The binder covers a patch of β-strands and flanking loops on an ASCH domain-containing protein from Betaproteobacteria. The strands offer tryptophan, leucine and serine side chains, while the loops carry acidic residues and arginines.

Target: MSWKLALPLWIRRLTLGTARYRWERVEDTPDEPAPGVIYLIGDGPEAWSAAMVCPCGCEALVSLSLIPTDRPRWKASVSPAGEISLHPSVWRKRGCRSHYSVVRGKIVWARGRARAPD

Starting binder, an 88-residue minibinder: MREEVEKLFEKLEEAVLNEDFKKAEEYLLKMGEIIVKNKGGKHNFLLLRNQGRKYARKRDKESYIELVEEFLERLFDGRDDFEPLFQV

Computed backbone of the complex, before any changes:
């Protein structure tokens, strides 16, 4: 299942960075998470984690806390049309160190900024 | 706190070796209560719990024990990563 992952990084990033992301409610972190999907993880009425394959094409699974008392913490919202947003932006401290927001199913890359992490 | 968590880990290890994964998770949850109360990190702990459930379904005793042991080693050597143990 990895022959389509042999594409150049810039093609994978373009594909994932321009896709309209879907969401799925799941109880556990997926064993083989699909690109272009944001998984809302929890076995109760509220999800406690949002997980996604990194839109930069690096293949990392990014896990974001939705727990109100955590720092850092994100909020997931779904529009009436089923479009998912995440707030605030994602700025990874490790790996590819990508910086982006998810707005109504679309990746919005941080403008003009390749801030060197410390 | 460390002594309490280590005692619970010993009980978890015994439960896992006996393939009593229900009891193993009970001990894991008690450990998590102590850890989260003292150091936070509830998100990382829940990711740990879910990975443990995956190993339990496979009856993979060694991986379960190694998972929890690695988590505790990272916890007590002062690492405060926001990413889960298995995601980099």
């Amino acid at each position: 299942m990895s022959w389509k992952l042999a594409l150049p990084l810039w093609i994978r990033r373009l594909t994932l960075g321009t896709a309209r992301y879907r969401w799925e409610r799941v109880e556990d972190t997926p064993d083989e998470p699909a690109p272009g999907v944001i998984y809302l993880i929890g076995d109760g009425p509220e999800a406690w984690s949002a997980a996604m394959v990194c839109p930069c094409g690096c293949e990392a699974l990014v896990s974001l806390s939705l727990i109100p008392t955590d720092r850092p913490r994100w909020k997931a919202s779904v529009s009436p049309a089923g479009e998912i947003s995440l707030h605030p932006s994602v700025w990874r401290k490790r790996g590819c160190r990508s910086h982006y927001s998810v707005v109504r199913g679309k990746i919005v890359w941080a403008r003009g900024r390749a801030r060197a992490p410390d | 706190m460390r002594e309490e968590v280590e005692k619970l880990f010993e009980k978890l290890e015994e439960a896992v070796l006996n393939e009593d994964f229900k009891k193993a998770e009970e001990y894991l949850l008690k450990m998590g209560e102590i850890i989260v109360k003292n150091k936070g990190g509830k998100h990382n702990f829940l990711l740990l719990r879910n990975q443990g459930r995956k190993y339990a379904r496979k009856r993979d005793k060694e991986s379960y024990i190694e998972l929890v042991e690695e988590f505790l080693e990272r916890l007590f050597d002062g690492r405060d990563d926001f990413e889960p143990l298995f995601q980099v």

All structures and binding outcomes here are computed, and none has been checked by experiment. Each trial alters the current lead, initially the starting binder, and is compared with it.

## Trial 1: L46V

Binder L46, in helix 3, rests against target W48. How is binding affected by L46V?

Prediction: Negatively, and by a lot. Valine still meets W48, but the pose shifts. Its shorter, branched side chain probably fits the tryptophan less well.

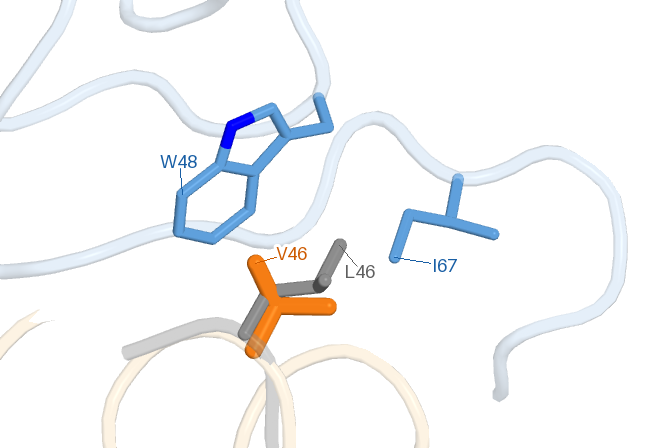
L46V near target W48 and I67, with the old side chain gray, the new one orange and target residues blue. Only one of the repeated predictions is pictured each time, with dashes for its possible hydrogen bonds; the description keeps to bonds found in a majority of the models.

## Trial 2: N50S

Binder N50, in helix 3, hydrogen-bonds to target D28 and touches W48. Is N50S likely to harm binding?

Prediction: No, it likely helps. Serine keeps both interactions, nestles against D28 and adds a hydrogen bond to the target's T29 backbone. Binder K54 also gains contacts with this loop, suggesting that a smaller side chain lets it sit closer. N50S joins the current lead.

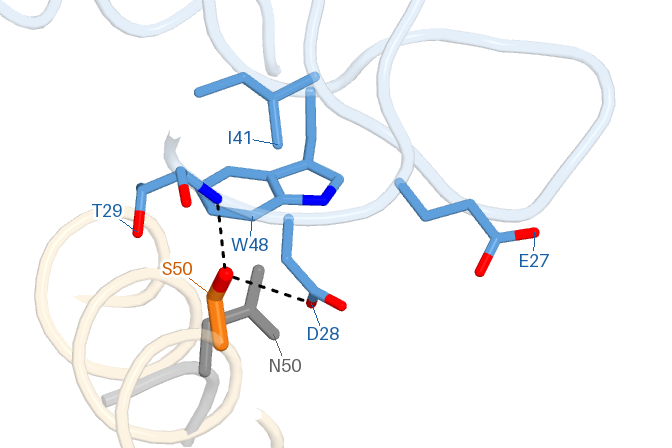
N50S with target E27, D28, T29, I41 and W48.

## Trial 3: F71Y

Binder F71, in helix 4, has no lasting target contact. Would an F71Y variant lose its grip?

Prediction: No, its grip stays about the same. Tyrosine also stays off the target, so its hydroxyl gains no partner there. The current lead is unchanged.

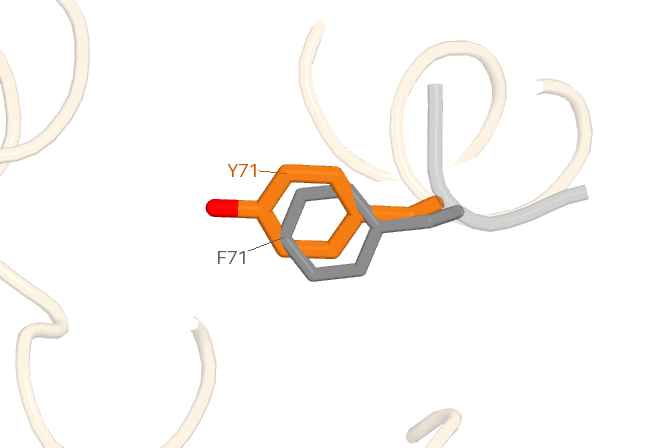
F71Y, with no target residue close enough to draw.

## Trial 4: H43Y

Binder H43, in helix 3, lies against target W48, S49, S63, L64 and S65 and hydrogen-bonds to S49. Does H43Y raise, lower or preserve binding?

Prediction: It lowers binding sharply. Tyrosine keeps the S49 bond and adds contacts with target I67 and the L64 backbone, but leaves S63. Binder L47 and K54 lose contacts too, so the larger ring may sit awkwardly here.

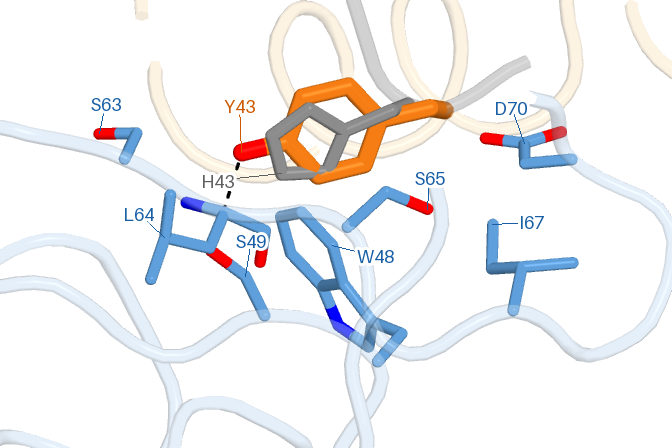
H43Y with target W48, S49, S63, L64, S65, I67 and D70.

## Trial 5: L47F

Binder L47, in helix 3, touches target W48 and S63. Should L47F keep, gain or lose binding?

Prediction: It likely loses binding. Phenylalanine retains both contacts and reaches target T29, but binder S50 parts from W48 and K54 loses its packing against T29. The ring may crowd its neighbours.

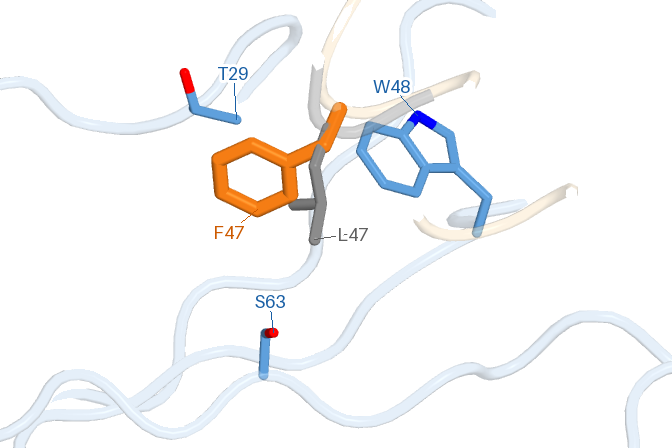
L47F with target T29, W48 and S63.

## Trial 6: H43N

Binder H43 spans the target strands around W48 and S63. Does binding rise after H43N?

Prediction: No, it falls. Asparagine hydrogen-bonds to target S49 and S63 but covers less of the strands, and the pose shifts. With tyrosine also scoring worse, histidine's particular size and shape seem to matter.

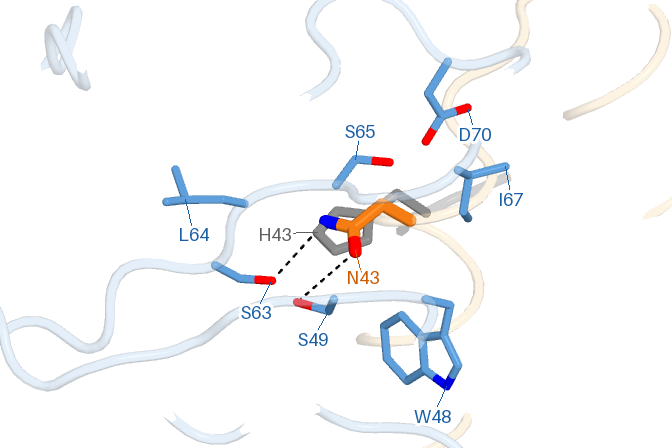
H43N with target W48, S49, S63, L64, S65, I67 and D70.

## Trial 7: R53A

Binder R53, in helix 3, forms salt bridges with target D28 and D43. What does R53A do to binding?

Prediction: It weakens binding. Alanine makes no lasting target contact, and the lost charge pairing is the likely cost.

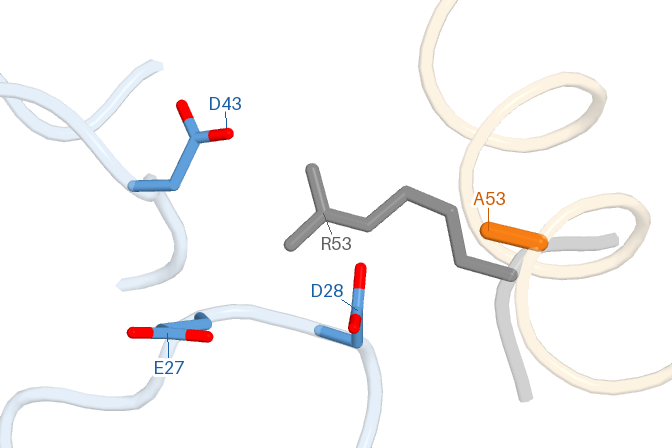
R53A with target E27, D28 and D43.

## Trial 8: E70A

Binder E70, in helix 4, has no regular target partner. Is E70A likely to be harmful?

Prediction: No, it is likely beneficial. Alanine has no partner either, but the pose shifts. Binder R57 pairs with target D31 and binder D80 with target R94, while S50 gives up some contacts. The benefit appears indirect, and E70A is carried forward.

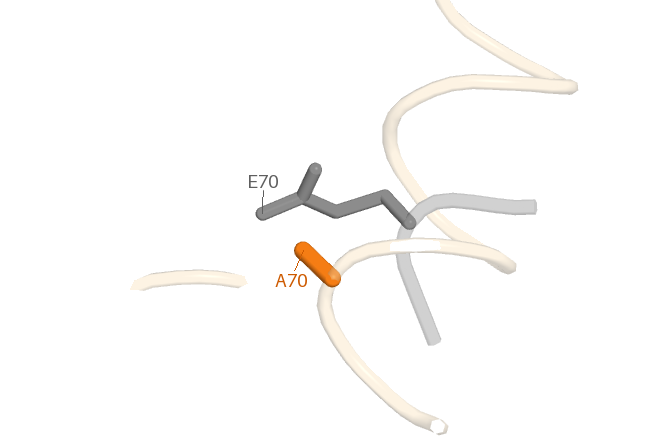
E70A, with no target residue within drawing range.

## Trial 9: L29E

Binder L29, in helix 2, makes no sustained contact with the target. Would L29E loosen the binder's grip?

Prediction: Yes, greatly. Glutamate also stays off the target, yet the pose moves and binder R53, R57 and D80 lose salt bridges. A charge in place of leucine may disturb the packing of the binder's own helices.

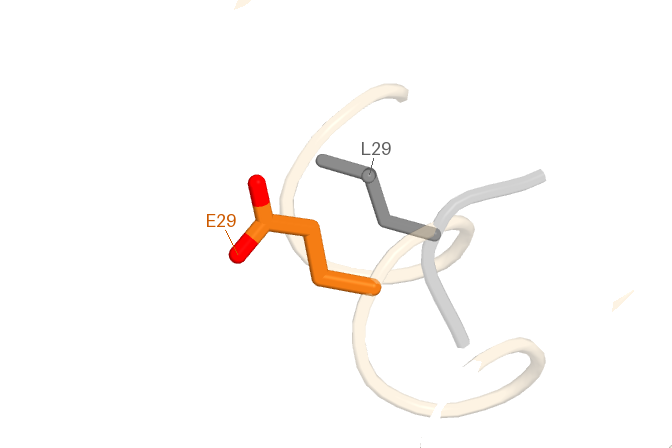
L29E, with no target residue near enough to show.

## Trial 10: K42L

Binder K42, in helix 3, leans on target I67. Is binding raised, lowered or preserved by K42L?

Prediction: It is lowered substantially. Leucine still touches I67, but the pose shifts, separating binder E83 from target R92 and binder Q87 from target L61. The local contact does not explain the drop.

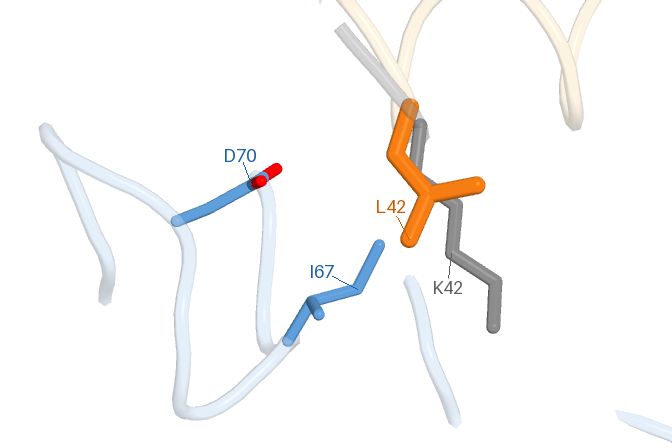
K42L with target I67 and D70.

## Trial 11: K42L, K54L and P84E

In helix 3, binder K42 touches target I67 and K54 touches D31. Binder P84, in helix 5, has no stable target contact. Is the K42L, K54L and P84E variant expected to keep, gain or lose binding?

Prediction: It likely keeps it. The leucines retain those contacts, E84 makes none, and binder K58 replaces R57 as the partner of D31. Something offsets the cost of K42L, though neither companion can be singled out. The current lead stands.

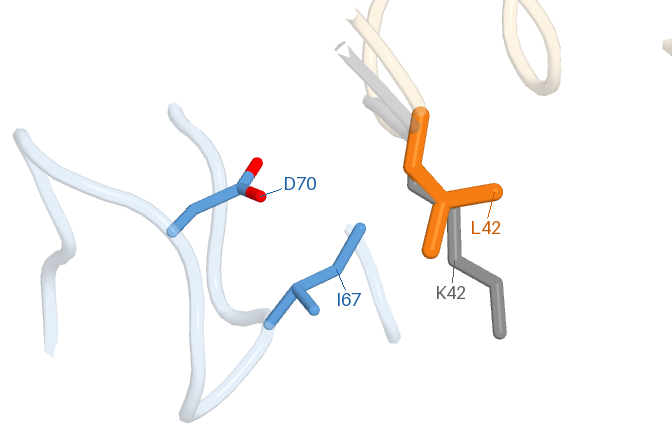
K42L with target I67 and D70.

## Trial 12: S50N, S63G and Q87E

Binder S50 hydrogen-bonds to target D28, and loop residue Q87 lies against target L61, bonding to its backbone. The binder's own S63, in helix 4, lacks a target partner. Do S50N, S63G and Q87E together increase binding?

Prediction: No, it falls steeply. The pose shifts, N50 touches W48 without the D28 bond, and E87 leaves L61 to graze the target around W91 and K93. G63 makes no contact, though glycine could destabilize its helix. Any of these might contribute.

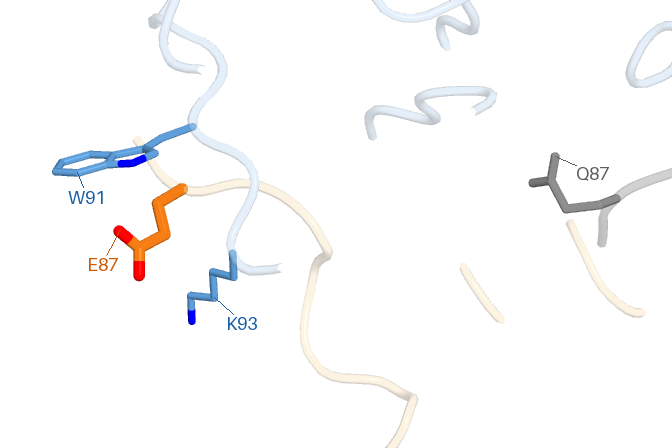
Q87E with target W91 and K93, the old binder overlaid on the new pose.

## Trial 13: K54L

Binder K54 rests against target D31. How does K54L alone affect binding?

Prediction: Very negatively, and the variant cannot be reliably placed on the target. Lysine plausibly suits this acidic loop better, but trial 11 tolerates the same leucine, so the charge is not always needed.

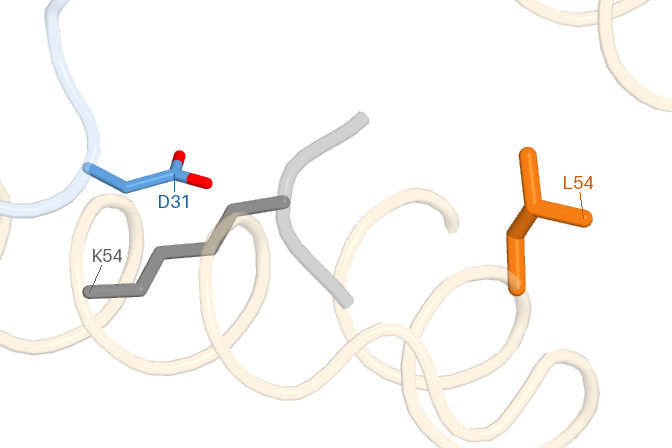
K54L with target D31, the variant overlaid on the earlier design's pose.

## Trial 14: K39A, F71Y and P84E

Binder K39 in helix 2, F71 in helix 4 and P84 in helix 5 all lack lasting target contacts. Are K39A, F71Y and P84E together likely to harm binding?

Prediction: No, they likely improve it. None of the new residues engages the target, but binder S50 regains contacts with D28, T29 and W48, while R57 and Q87 lose some. The effect seems indirect, and all three substitutions enter the current lead.

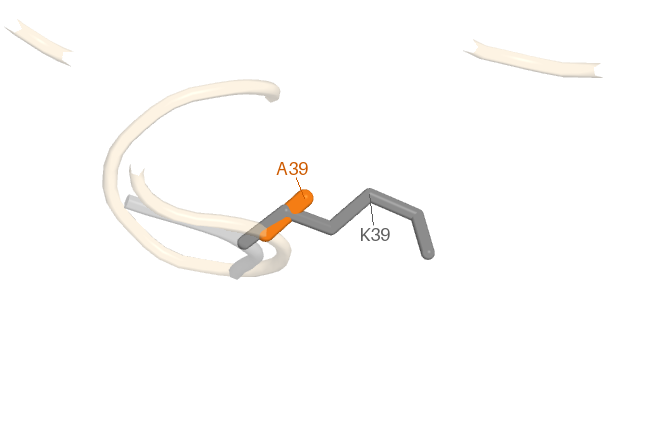
K39A, with no target residue close enough to draw.

## Trial 15: L47E

Binder L47 sits against target W48 and S63. If the L47E variant were made, would it lose grip?

Prediction: Yes, its grip would loosen. Glutamate keeps only W48, and binder K54 loses contacts with target D28 and T29. A negative charge probably suits neither the tryptophan nor the nearby acidic loop.

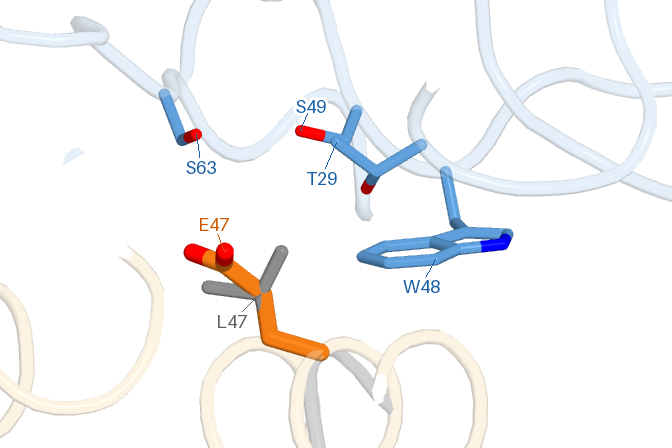
L47E with target T29, W48, S49 and S63.

## Trial 16: A39K

Binder A39, in helix 2, has no consistent target contact. Does A39K raise, lower or preserve binding?

Prediction: It preserves it. The restored lysine stays off the target too, suggesting that K39A contributes little to the gain in trial 14. The current lead keeps alanine.

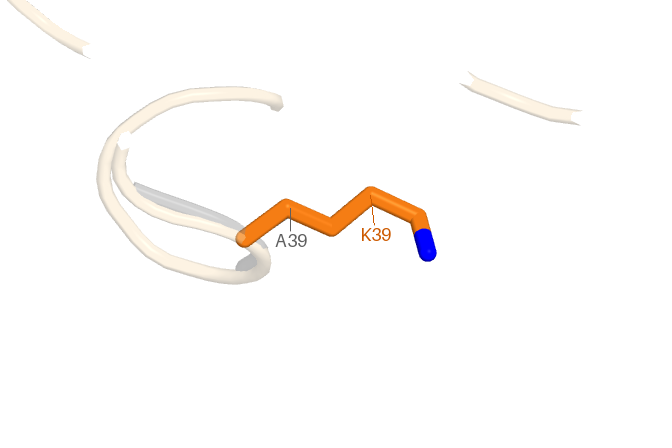
A39K, with no target residue in drawing range.

## Trial 17: K42E

Binder K42 still touches target I67. Would K42E keep, gain or lose binding?

Prediction: It likely keeps it. Glutamate holds the I67 contact despite bringing a like charge near target D70, so a positive charge seems unnecessary here. The substitution is not adopted.

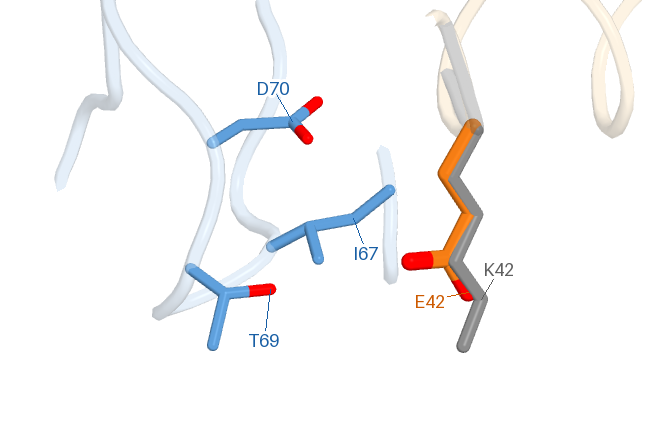
K42E with target I67, T69 and D70.

## Trial 18: L46R, D81G and Q87Y

Binder L46 contacts target W48. In the binder's loops, D81 brushes target R94 and Q87 hydrogen-bonds to the target's L61 backbone. Does binding rise after L46R, D81G and Q87Y?

Prediction: No, it drops markedly. R46 still meets W48 and G81 still skims R94, but Y87 moves to target P72, W74 and P88. The pose shifts, and binder V88 leaves target P33. No single substitution can be assigned the loss.

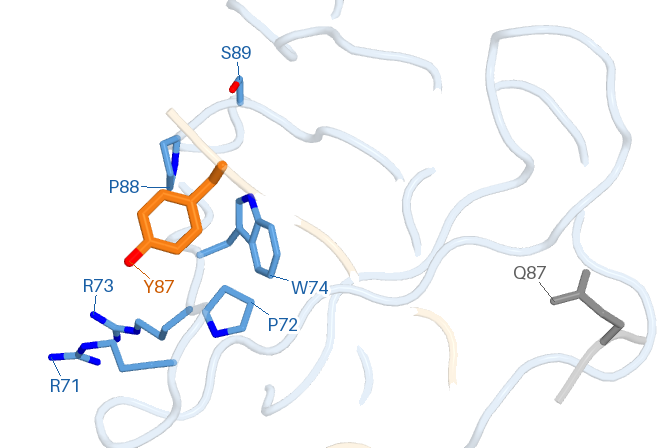
Q87Y with target R71, P72, R73, W74, P88 and S89, the old binder overlaid on the new pose.

## What the target wants

The best design comes from trial 14 and carries K39A, N50S, E70A, F71Y and P84E. It is predicted to bind far better than the starting binder, with a confidently modelled interface.

Final binder: MREEVEKLFEKLEEAVLNEDFKKAEEYLLKMGEIIVKNAGGKHNFLLLRSQGRKYARKRDKESYIELVEAYLERLFDGRDDFEELFQV

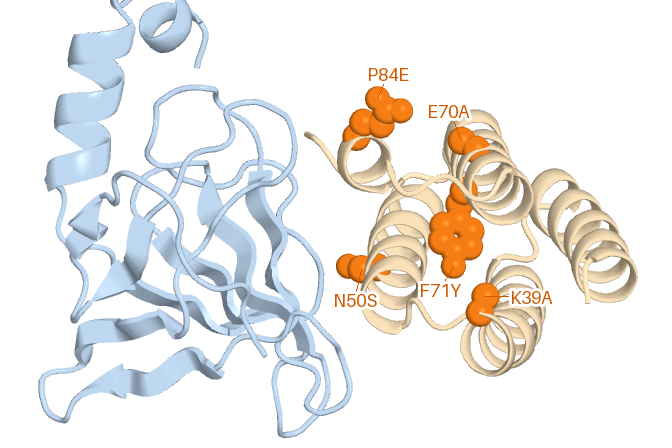
The final complex, with the target pale blue, the binder pale orange and side chains that differ from the start as orange spheres.

The predictions favor a helix 3 that fits closely around target W48, with histidine at binder position 43 and leucines at 46 and 47. Serine is preferred to asparagine at 50, beside target D28 and T29. Binder R53, K54, R57 and K58 supply positive charge to target D28, D31 and D43, although only R53 and K54 are tested. Near the binder's C terminus, D80 and E83 pair with target R94 and R92, and Q87 bonds to the L61 backbone.

The predictions argue against larger or smaller replacements for binder H43, valine at 46, phenylalanine or glutamate at 47, alanine at 53, and leucine introduced alone at 42 or 54. Position 42 accepts either charge. Away from the target, they favor keeping binder L29 hydrophobic and placing alanine at 70, since even residues without target contacts can change the modelled pose.